# Side-chain substitutions in a minibinder against cytochrome c556

The target was cytochrome c556 from Betaproteobacteria.

Target sequence: MKLKHLILAAIAPTLVAGTGLAYAQFKKPEDAIKYRQSAFTVMANSFGKIAAVVKGEAPFNKDEVAKNAAVVAMISTLPWQAFGPGTEGGNALPGVWSDNAKFKAAGEKMQLAVASLNTAAQSGDQEAIKKAFGAAGATCKGCHDDFKKK

Starting binder sequence: DDDDIFYYFQYFFDGDDDDEGGGINGVSPETLAAAFELLLQLAAQVLPPSTLAKFRDEFEANADDDAARRRIFSELHDRFDQAYLEHLRRQQ

All structures and changes in binding described here were predicted, and none was measured.

## Round 1: Q to T at position 82

Changing Q to T at position 82, in binder helix 4, was predicted to be advantageous. Q82 had only grazed target K67, whereas T82 formed a hydrogen bond with it. The shorter, less flexible side chain may have held its oxygen more steadily near the lysine. The binder also shifted, bringing its Q41 against target L21 and ending the packing of its H77 against target S46. This variant became the working design.

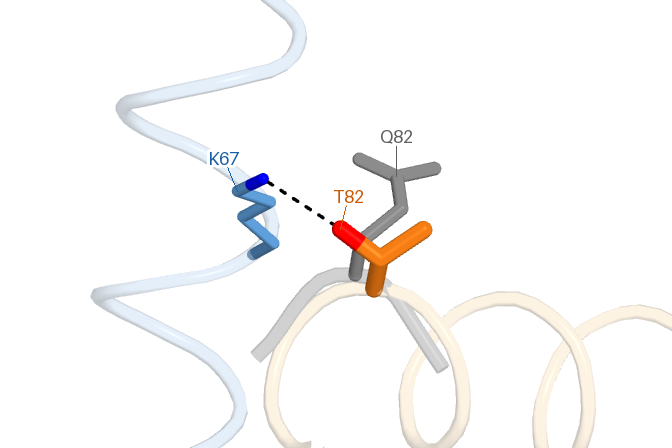
Q to T at position 82 beside target K67, with the old side chain in gray, the new one in orange and the target residue in blue. Throughout, dashed lines are the polar contacts of just the one model drawn; a bond that most other predictions lack is treated as absent in the text.

## Round 2: F to P at position 12

The substitution of F to P at position 12, in helix 1, was predicted to be tolerated. F12 had rested against target A44 and F47. In a shifted pose, P12 met target F40, T41 and A44 and made a backbone hydrogen bond to target K148. Binder F6, Y8 and F9 picked up target A51, H144 and F133, respectively, which may have offset the missing ring. The working design kept F12.

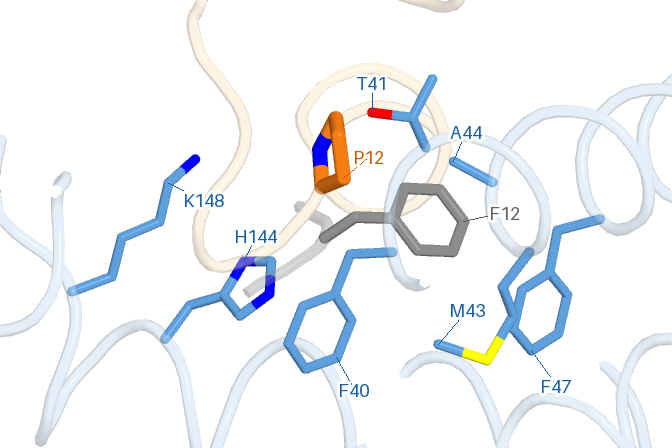
F to P at position 12, with target F40, T41, A44, F47 and K148.

## Round 3: D to A at position 78

In helix 4, D to A at position 78 had a negative predicted effect. D78 had formed a salt bridge with target K49, and the small, uncharged alanine found no lasting contact. Binder V27 and Q41 also lost target T41 and L21, but that had happened in round 2 at no net cost, making the salt bridge the likelier cause. D78 was retained.

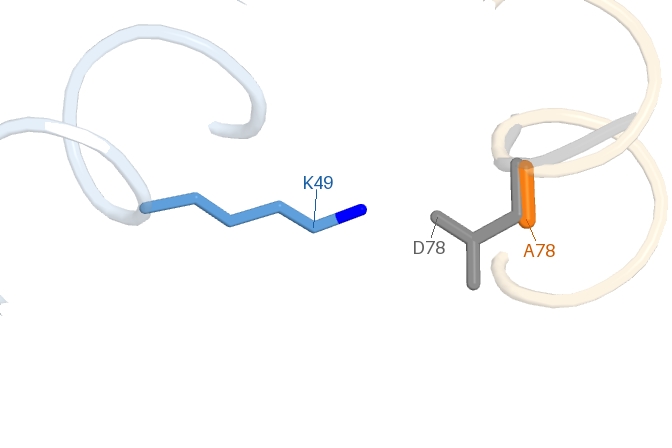
D to A at position 78, with target K49.

## Round 4: A to N at position 34

The predicted effect of A to N at position 34, in helix 2, was positive. Both residues made a backbone hydrogen bond to target S38, and the new amide gained no clear partner. The binder moved on the target, but the contacts did not explain the improvement. N34 joined T82 in the working design.

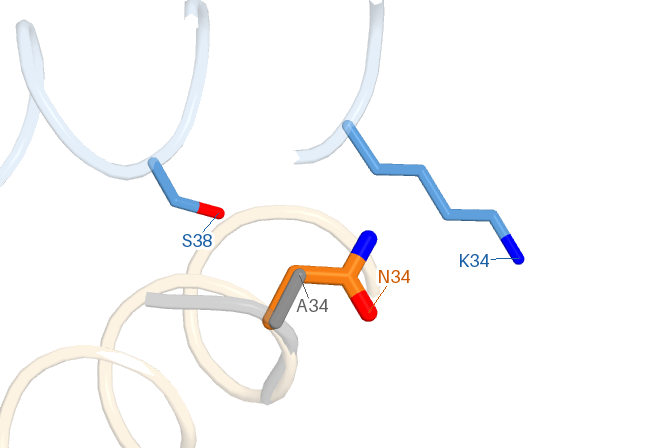
A to N at position 34, with target K34 and S38.

## Round 5: D to S at position 2

At the start of helix 1, D to S at position 2 was predicted to be neutral. The salt bridge from D2 to target K130 disappeared, and serine made no persistent contact. As the pose changed, binder F9 gained target A44, while binder D14 lost a hydrogen bond to the backbone of target A92. This salt bridge appeared more dispensable than that of binder D78. The substitution was not carried forward.

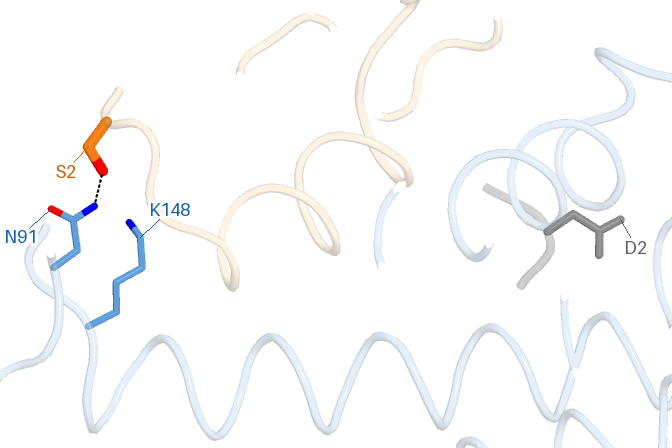
D to S at position 2, with target N91 and K148 and the old binder overlaid on the new pose.

## Round 6: L to P at position 38

Changing L to P at position 38, within helix 2, was predicted to be severely damaging. L38 had nestled among target L21, Y35, S38 and A39, whereas the proline variant could not be placed reliably on the target. Proline lacks the backbone NH that a helix uses for hydrogen bonding, so it probably distorted helix 2 as well as removing the leucine's packing. L38 stayed.

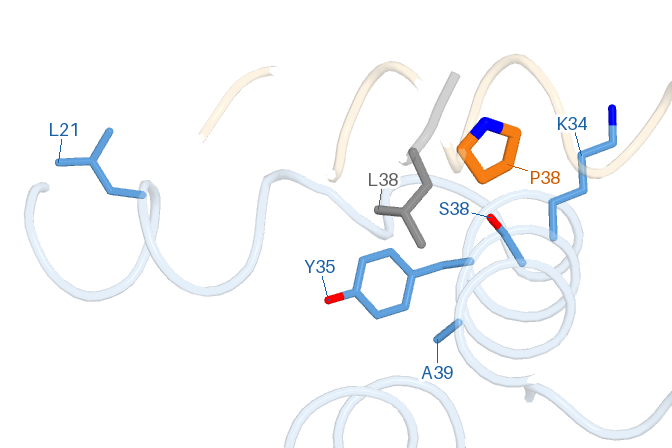
L to P at position 38, with target L21, Y35, S38 and A39.

## Round 7: I to N at position 5

In helix 1, I to N at position 5 was predicted to be tolerated. I5 had only brushed target G134. In a rearranged pose, N5 lay against target Q37, F40 and T41, hydrogen bonding to T41 and the backbone of Q37. Binder F6 gained target F40, H144 and K148, while binder F13 lost target F40, F83 and F103. These gains and losses may have cancelled out, and the working design kept I5.

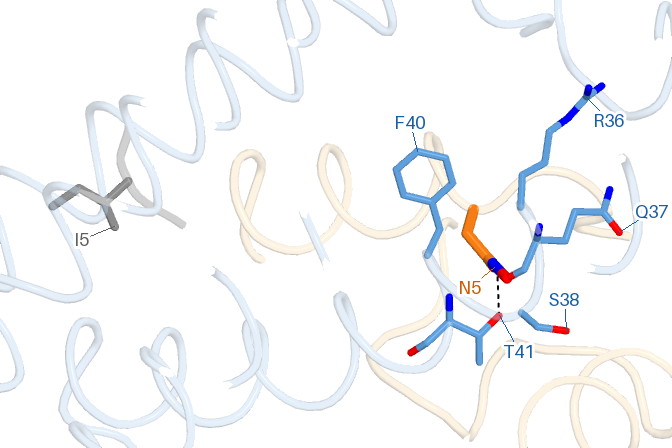
I to N at position 5, with target Q37, F40 and T41 and the old binder overlaid on the new pose.

## Round 8: Q to F at position 45

The substitution of Q to F at position 45, in helix 2, left predicted binding about the same. Glutamine had made only glancing contact with target L15, while the phenylalanine ring settled against target V16 and G18. A nonpolar ring suits such neighbors, but packing on this stretch apparently added little. Q45 remained.

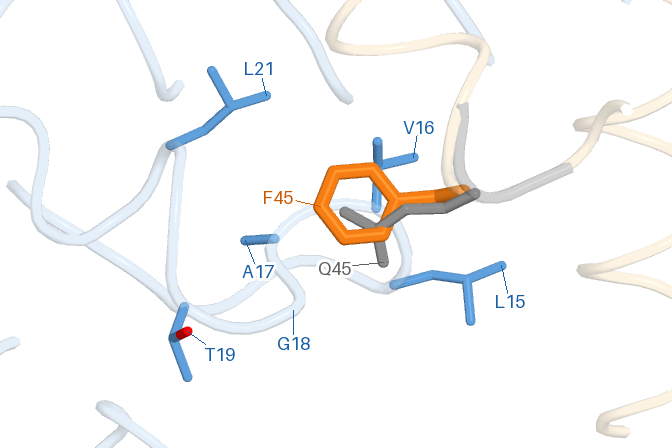
Q to F at position 45, with target L15, V16 and G18.

## Round 9: F to Y at position 80

On helix 4, F to Y at position 80 had a neutral predicted effect. Either ring lay against target V71 and M74, suggesting that this hydrophobic patch used the aromatic surface and gained nothing from a hydroxyl. With the accompanying shift, binder Y84 reached target V71, and binder F13 left target F83, F103 and C143. The working design was unchanged.

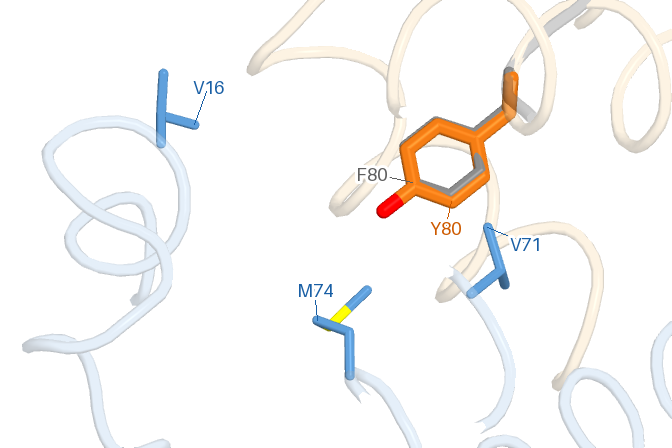
F to Y at position 80, with target V71 and M74.

## Round 10: D to P at position 16

In the loop after helix 1, D to P at position 16 was predicted to be tolerated. D16 had skimmed target N91, and P12 was similarly marginal beside target T41 and N91. Loops often accommodate proline, and there seemed to be little interaction here to lose. D16 was kept.

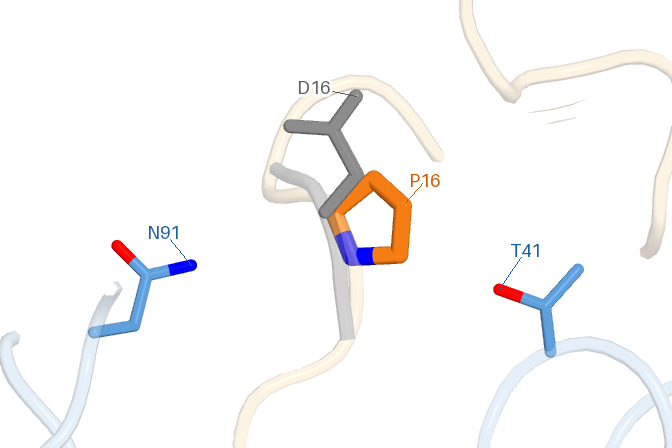
D to P at position 16, with target T41 and N91.

## Round 11: Q to W at position 41

Changing Q to W at position 41, in helix 2, was predicted to be damaging. Q41 had lightly touched target L21, while tryptophan found no stable partner. The binder shifted, and its F13 lost target F40, F83 and F103. The bulky ring may have favored a poorer pose, although the same F13 losses had been tolerated in round 7, so the cause remained uncertain. The substitution was dropped.

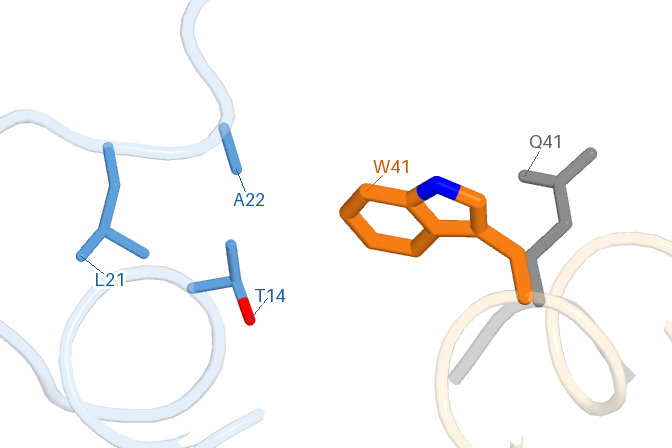
Q to W at position 41, with target T14, L21 and A22.

## Round 12: H to F at position 87

Late in helix 4, H to F at position 87 made no appreciable difference to predicted binding. Neither side chain engaged the target consistently, so the added hydrophobic surface presumably went unused. The pose moved and binder F13 parted from target F83, F103 and F147, without evident cost. H87 stayed in the working design.

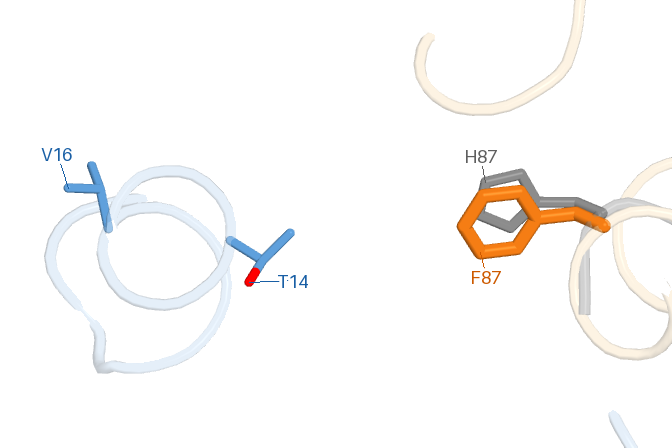
H to F at position 87, with target T14 and V16.

## Round 13: S to Q at position 74

The substitution of S to Q at position 74, in helix 4, was predicted to be advantageous. Serine had made no lasting contact, whereas glutamine hydrogen bonded to target N45 and K49. Its longer side chain probably carried the amide across a gap that serine could not span, into the polar patch already engaged by binder H77 and D78. The gain came despite a shift that separated binder F13 from target F40, F83 and F103. Q74 was carried forward.

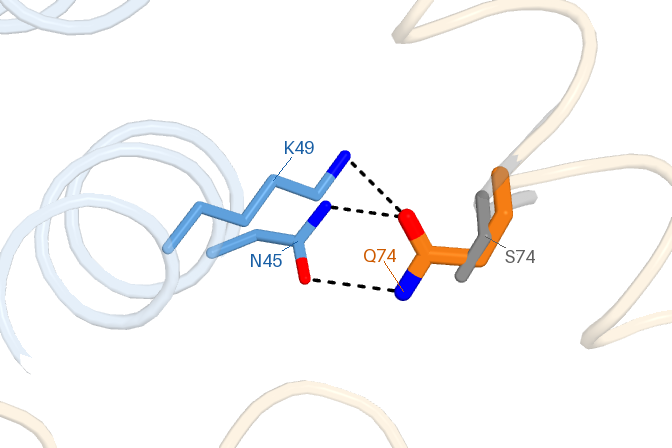
S to Q at position 74, with target N45 and K49.

## Round 14: D to E at position 3

In helix 1, D to E at position 3 was predicted to be neutral. The side chain grew longer and kept its charge, but neither version held a contact with the target, even though the pose changed. The working design retained D3.

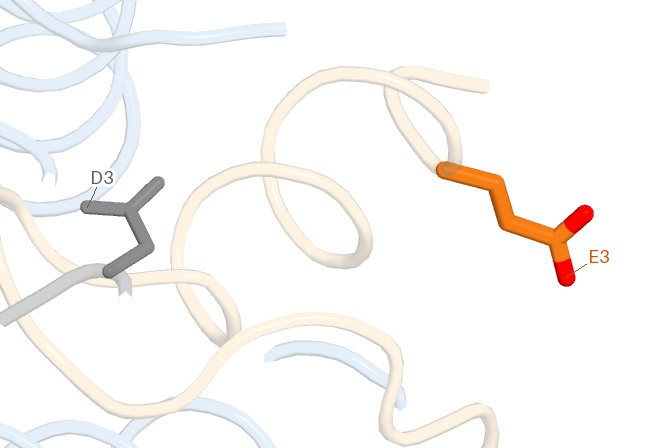
D to E at position 3, with the old binder overlaid on the new pose and no target residue near enough to draw.

## Round 15: L to F at position 38

Changing L to F at position 38, in helix 2, was predicted to be tolerated. Phenylalanine preserved the packing against target Y35, S38 and A39 and extended it to target V42. In the altered pose, binder D14 hydrogen bonded to target Q37 and N91, while binder A35 lost its packing against target S38. Together with round 6, this suggested a need for a helix-compatible hydrophobic residue, with no reward for extra bulk. L38 was kept.

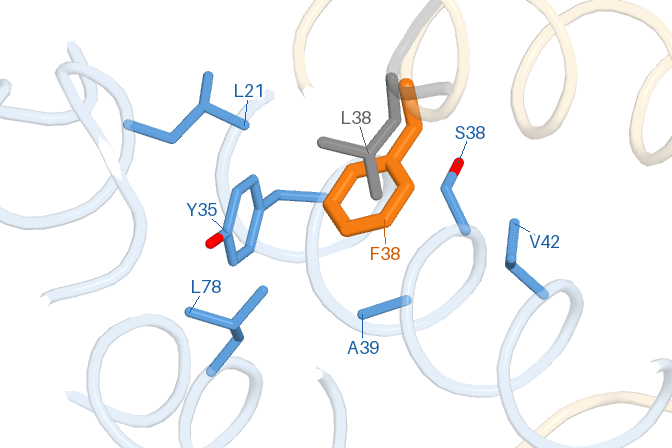
L to F at position 38, with target Y35, S38, A39 and V42.

## Round 16: L to K at position 85

The predicted effect of L to K at position 85, in helix 4, was negative. Leucine had covered target A66 and K67, but lysine held only K67. Lost nonpolar packing and a positive charge beside the target lysine were both plausible causes. The shifted pose added hydrogen bonds from binder D14 to target N91 and from the binder A35 backbone to target S38, which did not make up the difference. L85 remained.

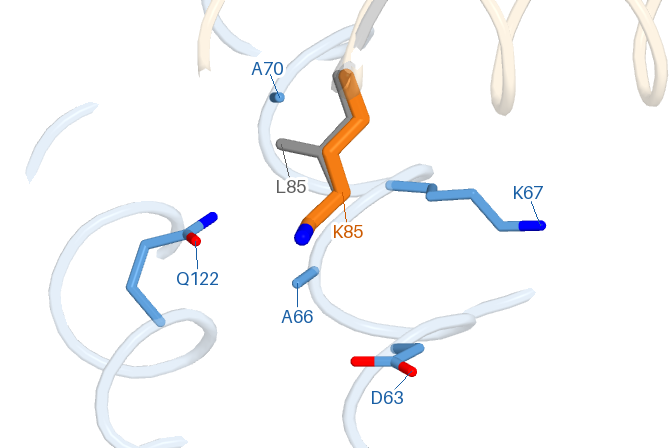
L to K at position 85, with target A66 and K67.

## Round 17: D to V at position 81

In helix 4, D to V at position 81 had a positive predicted effect. Both residues sat against target K67 and V71. Aspartate had formed no salt bridge there, so valine probably suited V71 and the hydrocarbon stem of K67 better, while avoiding the cost of partly burying a charge. The binder also resettled: its A35 backbone hydrogen bonded to target S38, and its H77 and Y84 met target K49 and V71, respectively. V81 entered the working design.

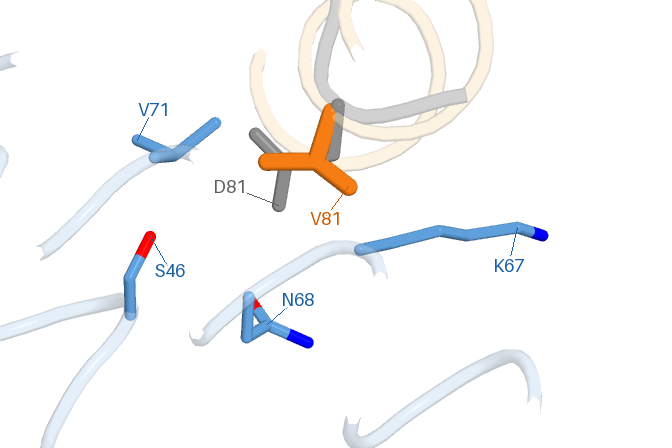
D to V at position 81, with target K67 and V71.

## The final design

The best design combined A to N at position 34, S to Q at position 74, D to V at position 81 and Q to T at position 82. Its predicted binding was far better than that of the starting sequence, and its interface was modelled with confidence.

Final binder sequence: DDDDIFYYFQYFFDGDDDDEGGGINGVSPETLANAFELLLQLAAQVLPPSTLAKFRDEFEANADDDAARRRIFQELHDRFVTAYLEHLRRQQ

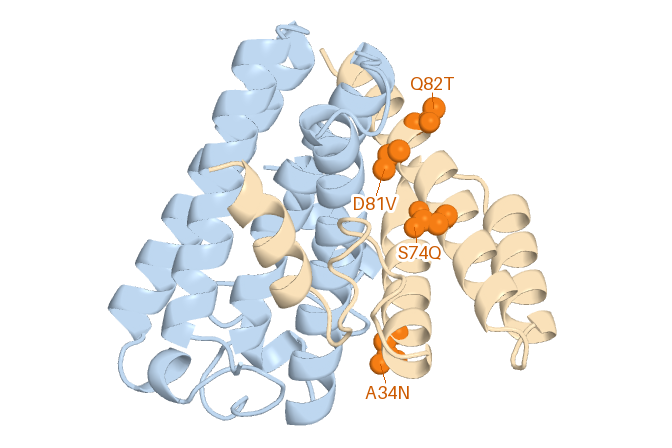
The final complex, with the target in pale blue, the binder in pale orange and side chains that differ from the start as orange spheres.

## What this target wants from a binder

The predictions favored a helix 4 matched to neighboring polar and nonpolar patches. Facing target N45, S46 and K49, it carried hydrogen-bonding Q74 and H77 and acidic D78. Facing target A66, K67, A70, V71 and M74, it carried nonpolar V81 and L85, aromatic Y84, and F or Y at position 80, while the short, polar T82 hydrogen bonded to target K67. The roles of binder H77 and Y84 rested on modelled contacts alone.

On helix 2, the predictions favored L or F at position 38 against target Y35, S38 and A39, and N over A at position 34 for unclear reasons. Aromatic residues in and just after helix 1 covered target F40, A44, F47 and H144, but their contacts changed readily, often with little predicted consequence.

The changes to avoid were proline at binder position 38 above all, followed by removing the acid at 78, placing lysine at 85 or placing tryptophan at 41. Extra contacts alone, as at binder positions 5, 38 and 45, did not improve predicted binding.